Q: What is the starting design, and how does it sit? It is a nanobody against ribonuclease VapC from a Chloroflexia bacterium.

Target: MIFLDANVFLRALTRSSDPNTERMRRIADNLFRRVGRGDIDVTTSDAVIAEVAFILTAKSHYHLAVDDAAERLAALLRLQGVRLRPKHVILRALDLWAERPKLEFVDALTASYAQQAGIELATFDTDFDELPGITRWQPEEGDPNGRRF

Nanobody: QVQLVESGGGVVQTGDSLMLSCTVSGHTYDDAGKGWFRQTPRKQREFVAAIKDALGLTIYGNSVKGRFTVSRDNAKNMVYLRMNSLKPEDTAVYFCAVDEMLLGSLRRAEEYDYWGQGTQVTVSS

Folding the sequences together gives this model.
């Protein structure tokens, strides 16, 4: 079992004209081919996936369209040797993100976790208001029992 | 060295079907991405279809979805494009291409490593 850092994902998901970066891409590409064949098991964290999603789409970095970035990440995460818990939550987050590209990936991931657990989401962000299966937690305005104070 | 040779182009009528073939020779991965693009004079190459077995992916350009089918025979090193319900706007030079990158975009021509010379398809009114 090998834990993968964000750079390994980024090398496998992107091309570069720099020869050293392309050498690293070929190494990462071969690793994921072995992962897809089931010869190697790998894992990572949802924090690493969120970092990759950000770097792939950020204007200052790769500036990929959200649907392109989501498609590449989903294809990678579906490889047989990729061991994540929970993998289906992250895959659903990528689908939601591709459907609603104005969301940050971290927000799509947050929604996916809340949907999976069937729990209310406490947030100040109105981007969640149009998402199906999300129940916003609402704090009470003021104390209804009038503890004056 | 990797070489790609397209065949099966020709002149057909609107509504006809046609199948293009691409022979892939030299060293390449069986699970490499295999794609079809087309080009008319004065236009950029347009993505048509691609298949990548390693990811279980088969994808189509919007203008051909439901009419065209991409397939392959890895034992024969062949890639195919079945084109049904052909229209005059399908008239183009069709190119097959191979992308050795496992996780690259199959829709972007610049991400393909090897290209054939093309075959002409002409669809008459």
């Amino acid at each position: 079992m090998i834990f993968l850092d964000a750079n390994v994902f980024l090398r496998a998901l992107t091309r570069s004209s720099d020869p050293n970066t392309e050498r690293m891409r070929r190494i990462a590409d071969n690793l994921f081919r072995r992962v897809g064949r089931g010869d190697i098991d790998v894992t990572t964290s949802d924090a690493v996936i969120a970092e990759v999603a950000f770097i792939l789409t950020a204007k200052s970095h790769y500036h990929l369209a959200v649907d392109d970035a989501a498609e590449r990440l989903a294809a990678l995460l579906r490889l047989q040797g990729v061991r994540l818990r929970p993998k289906h939550v992250i895959l659903r987050a990528l689908d939601l993100w591709a459907e609603r590209p104005k969301l940050e990936f971290v927000d799509a991931l947050t929604a996916s976790y809340a949907q999976q657990a069937g729990i209310e989401l406490a947030t100040f962000d109105t981007d969640f208001d149009e998402l199906p299966g999300i129940t916003r937690w609402q704090p009470e305005e003021g104390d209804p029992n009038g503890r004056r104070f | 060295q990797v070489q790609l040779v397209e065949s099966g182009g020709g002149v057909v009528q609107t509504g006809d079907s046609l199948m293009l073939s691409c022979t892939v020779s030299g060293h390449t991965y069986d699970d490499a991405g295999k794609g079809w693009f087309r080009q008319t004079p004065r236009k950029q190459r347009e993505f048509v279809a691609a298949i990548k077995d390693a990811l279980g992916l088969t994808i189509y350009g919007n203008s051909v979805k439901g009419r065209f089918t991409v397939s392959r025979d890895n034992a024969k090193n062949m890639v195919y494009l079945r084109m049904n319900s052909l229209k005059p706007e399908d008239t183009a030079v069709y190119f097959c291409a191979v992308d050795e990158m496992l996780l690259g975009s199959l829709r972007r021509a610049e991400e393909y490593d090897y290209w054939g010379q093309g075959t002409q398809v002409t669809v008459s009114s």

A: All structures and outcomes here are computed predictions, not laboratory measurements. Numbering runs sequentially along each chain, without an antibody scheme.

CDR3 supplies most of the interface. Its L103 sits among target A12, L13, F32, A75 and L76, with M101 and L102 packed alongside. Acidic binder residues pair with target arginines: D31 with R33, D99 and D113 with R15, and E111 with R72. Binder R108 pairs with target D68.

Q: What does L102P/D113S do?

A: It is predicted to weaken binding greatly, leaving no reliable pose. Binder L102 lies against target F32 and R33, and its backbone hydrogen-bonds to target D29. Proline may disrupt that backbone bond, while serine cannot keep the salt bridge to target R15. Either change could be responsible.

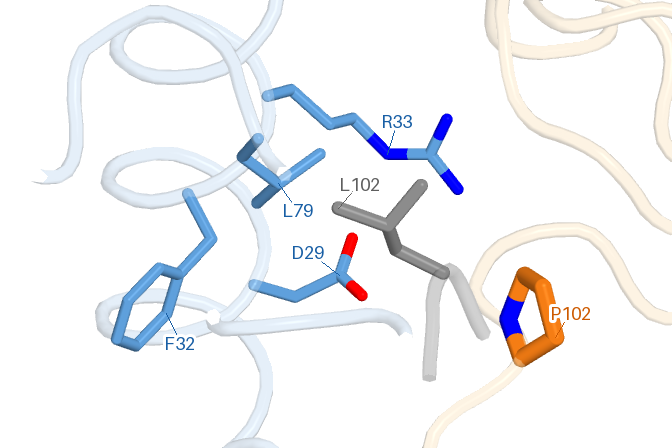
L102P overlaid on the earlier pose near target D29, F32 and R33, with the old side chain gray, the new orange and target residues blue. The close-ups each come from a single predicted structure, whose polar contacts are dashed; the text goes by what most predictions agree on, which may be fewer bonds.

Q: And L103R?

A: It scores far below the starting design and cannot be placed with confidence. The likely reason is that a charge enters the hydrophobic patch around target L13, F32 and L76.

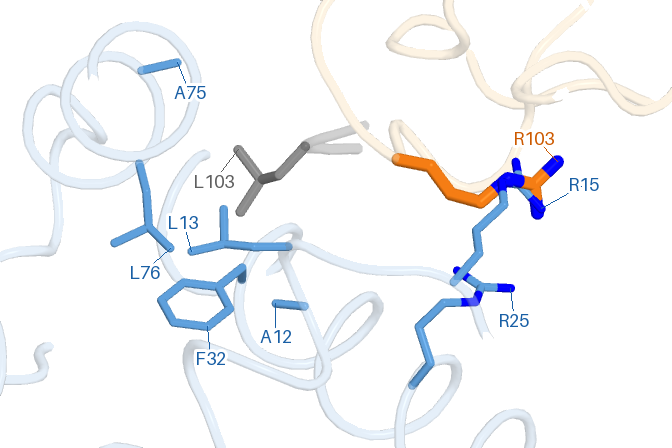
L103R overlaid on the earlier pose, with target L13, F32 and L76.

Q: What about S105E?

A: This is predicted to destabilize the complex severely. Binder S105 only grazes target D68 and R72, and the variant has no dependable pose. Glutamate may be too long here, or repelled by that aspartate.

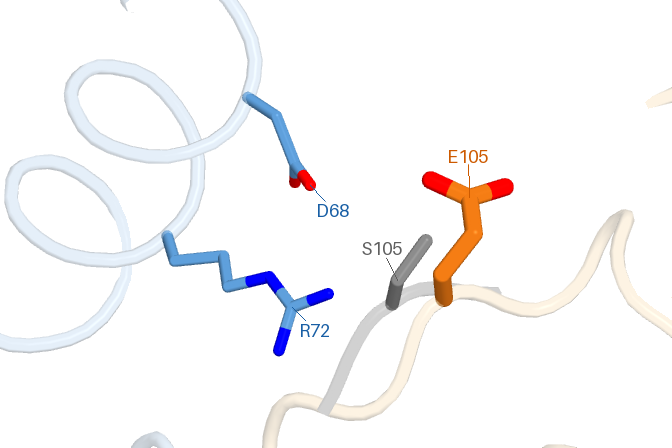
S105E with target D68 and R72.

Q: How does M101W fare?

A: It is predicted to strengthen binding and becomes the current lead. Methionine rests on target L13, T14, R15 and R25. Tryptophan keeps the first three and hydrogen-bonds to the backbone of target A12, while binder L103 gains a backbone hydrogen bond to target R72. A broad ring with a hydrogen-bond donor seems to suit this site, despite losses that include binder D99's salt bridge to target R15.

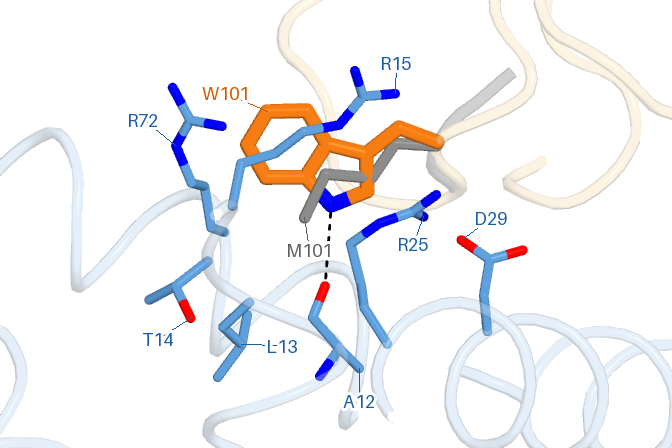
M101W with target A12, L13, T14 and R15.

Q: What happens with T28I?

A: It scores about level with the current lead and is not kept. Neither side chain holds a contact with the target, though binder E100 loses its backbone hydrogen bond to target R33.

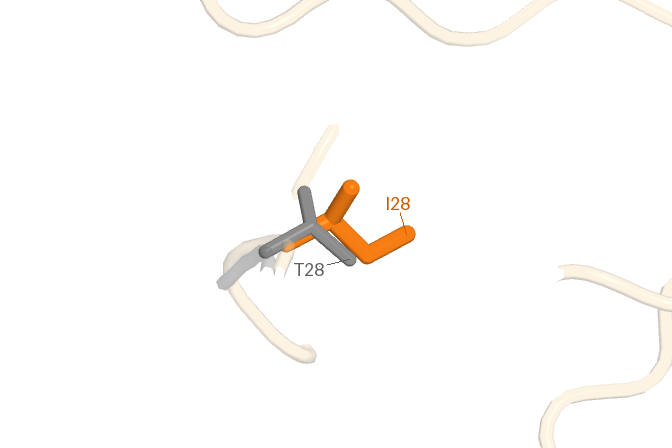
T28I, with no target residue near enough to draw.

Q: And Y29H/L103W?

A: This variant is expected to be a much weaker binder, and its placement is uncertain. Tryptophan may overfill the leucine's site by target A12, L13 and L76, but binder Y29, which leans on target R33, changes too.

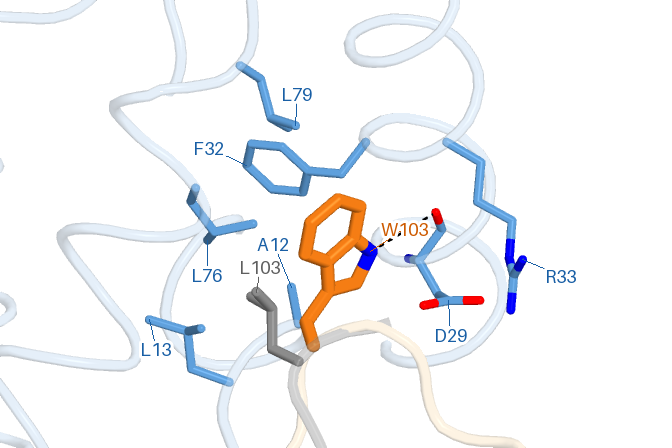
L103W with target A12, L13, F32 and L76.

Q: What about Y29L/E110D?

A: It scores above the current lead and replaces it. The contacts do not explain why. Binder position 29 stops packing against target R33, position 110 has no lasting contact either way, and several polar links disappear, including binder D31's salt bridge to that arginine.

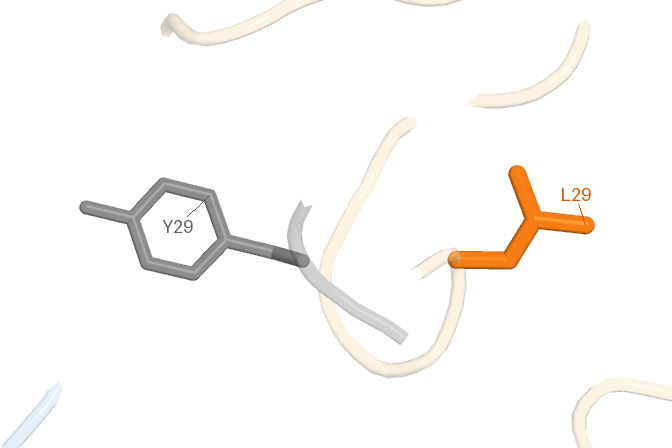
Y29L, with the old binder overlaid on the new pose and no target residue near enough to draw.

Q: How does D30S/L57I/D99N/R107L compare?

A: It is predicted to weaken binding. Binder R107 loses its salt bridge to target E71, a plausible cause because the other three positions have little or no contact, though it is not isolated. Binder L29 and D31 pick up contacts with target R33, apparently without compensating.

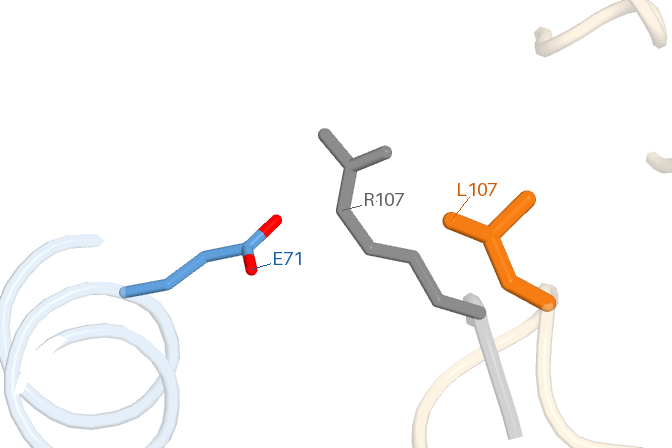
R107L with target E71.

Q: What does K34F do?

A: It scores far below the current lead, with no trustworthy pose. Binder K34 has no persistent target contact, so the interface offers no explanation. Phenylalanine might disturb how the nanobody supports its loops.

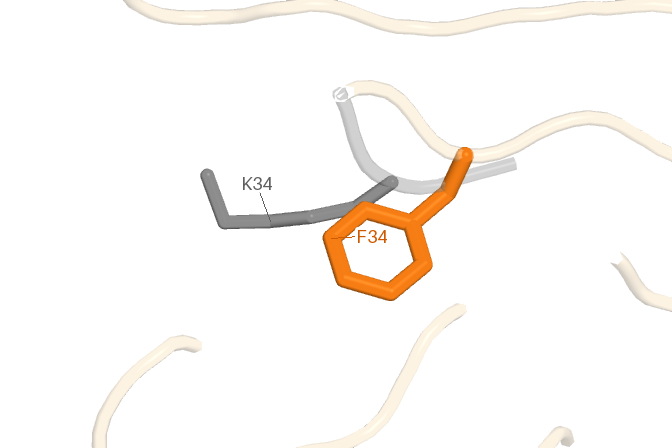
K34F, with no target residue within drawing range.

Q: And L29Y/W101M/L102F/D110E?

A: A much weaker binder is expected. Three changes restore starting residues, and the tryptophan's hydrogen bond to target A12 goes. Binder F102 keeps the leucine's contacts and adds target L79, and salt bridges to target R15 and R33 return. Undoing the earlier gains may explain the drop, so phenylalanine's own effect is unclear.

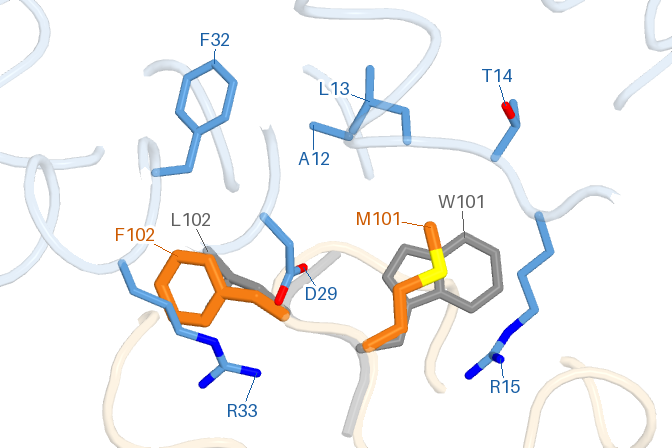
W101M/L102F with target A12, L13, F32 and R33.

Q: What about K52L/L57I/D99K/W101R?

A: This is predicted to destabilize the complex greatly, and no clear pose emerges. Of the four binder residues, only W101 has substantial target contacts. Arginine there would put positive charge near target R15 and R25, although the other changes may contribute.

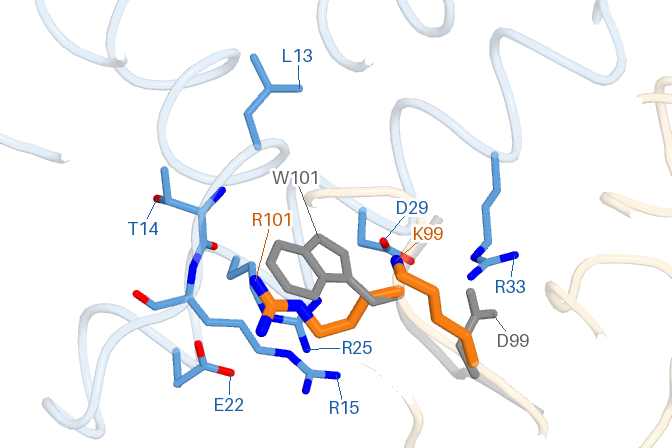
W101R/D99K overlaid on the earlier pose, with target R15, R25 and R33.

Q: How does K52R fare?

A: It scores far below the current lead. Binder K52 has no regular partner, whereas the arginine comes close to target R33. Repulsion may outweigh the contacts gained, between binder E100 and target R33 and between binder W101 and target R25.

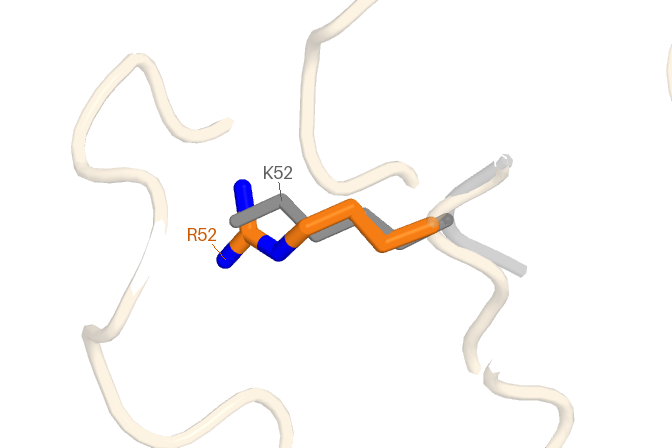
K52R, with no target residue close enough to show.

Q: And W101F/G104D?

A: Binding is predicted to weaken sharply, with the pose unresolved. Phenylalanine lacks the ring NH that can bond to target A12. Binder G104 just brushes target R72, and aspartate might crowd that spot or restrict the loop. The two effects cannot be separated.

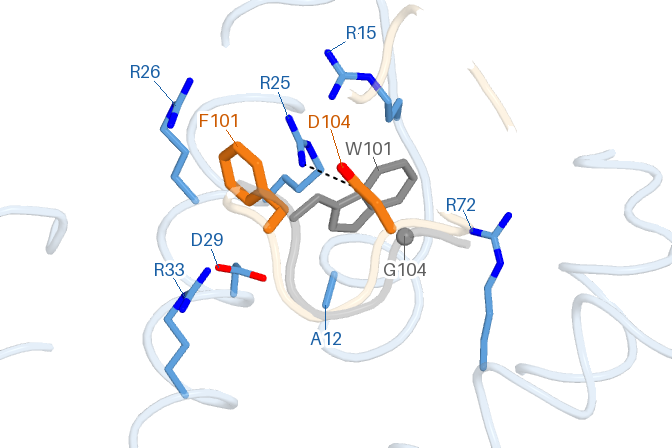
W101F/G104D with target A12, R15 and R72.

Q: What happens with T28I/K52R/L57T/D99K?

A: It is predicted to stabilize the complex and becomes the current lead. Binder R52 now forms a salt bridge with target E71 and rests against target A75, while binder L29 and D31 engage target R33. The other three new residues make no lasting contact. Since K52R alone scores far lower, its companions may help it reach an acidic partner.

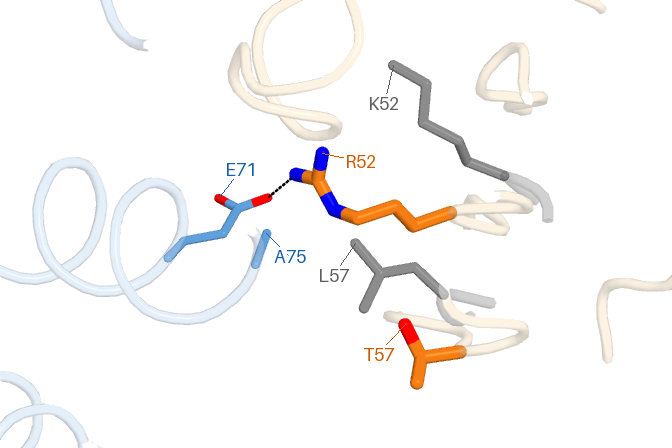
K52R/L57T with target E71 and A75.

Q: What about R52T/L102V/G104Y/S105Y?

A: This variant is expected to be a far weaker binder and has no convincing pose. It replaces binder R52 and S105, both bonded to target E71, and shortens the leucine lying on target F32. Two tyrosines may also crowd the space that small residues occupy. No single change can be blamed.

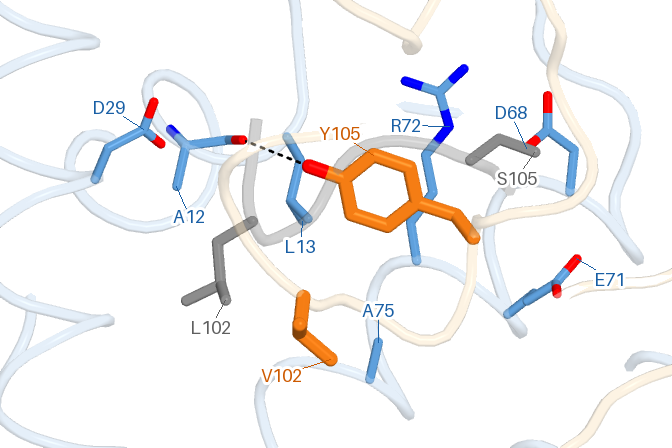
S105Y/L102V with target D29, E71 and R72.

Q: And L55Y/S105T?

A: It scores far below the current lead. Binder L55 nestles against target A75, R78 and L79, whereas tyrosine only skims target G36 and Q80. Binder R52 and L103 also lose touch with target A75. Threonine keeps the hydrogen bond to target E71 and adds packing against target R72, so tyrosine is the likelier cause, though unproven.

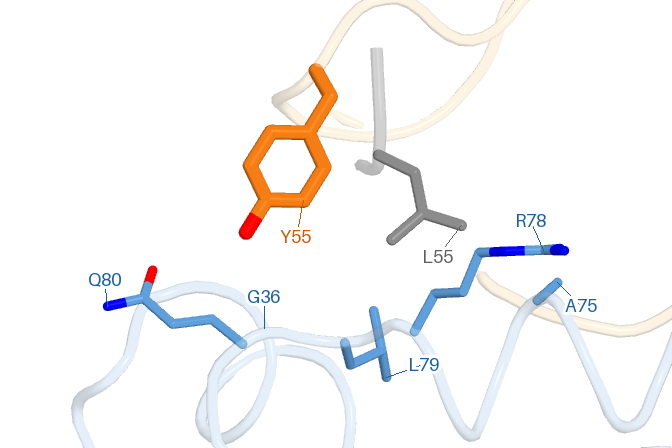
L55Y with target G36, A75, R78, L79 and Q80.

Q: Which design comes out best overall?

A: The one carrying T28I/Y29L/K52R/L57T/D99K/M101W/E110D. It is expected to be a much stronger binder than the starting design, and its interface is predicted with confidence.

Sequence: QVQLVESGGGVVQTGDSLMLSCTVSGHILDDAGKGWFRQTPRKQREFVAAIRDALGTTIYGNSVKGRFTVSRDNAKNMVYLRMNSLKPEDTAVYFCAVKEWLLGSLRRADEYDYWGQGTQVTVSS

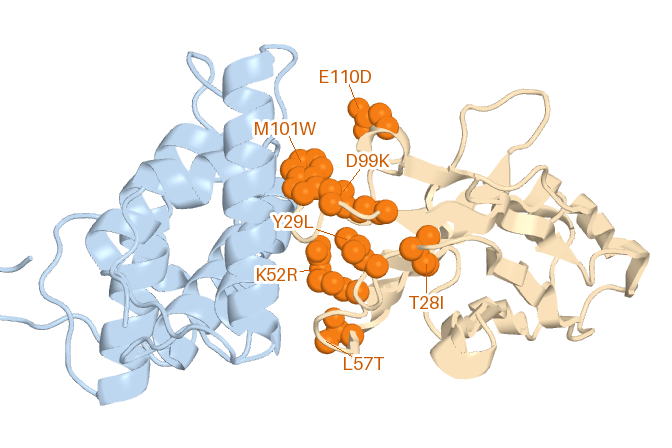
The final complex, with the target pale blue, the binder pale orange and side chains that differ from the start as orange spheres.

Q: What does this target want from a binder?

A: The predictions favor a hydrophobic center in CDR3: tryptophan at 101 bonding to the backbone of target A12, leucine at 102 against target F32, and leucine at 103 in the patch around target L13 and L76. Binder L55 extends that surface toward target L79.

Around it they favor complementary polar groups. Binder D31, E111 and D113 meet target R33, R72 and R15, respectively. Binder R52, S105 and R107 converge on target E71, and binder R108 pairs with target D68. Arginine at 52 is favored only with its accompanying changes.

They disfavor arginine at binder position 103, glutamate at 105 and phenylalanine at 34. Less certainly, because the changes come in groups, they argue against arginine at 101, proline at 102 and bulky aromatics at 55 or 103 through 105.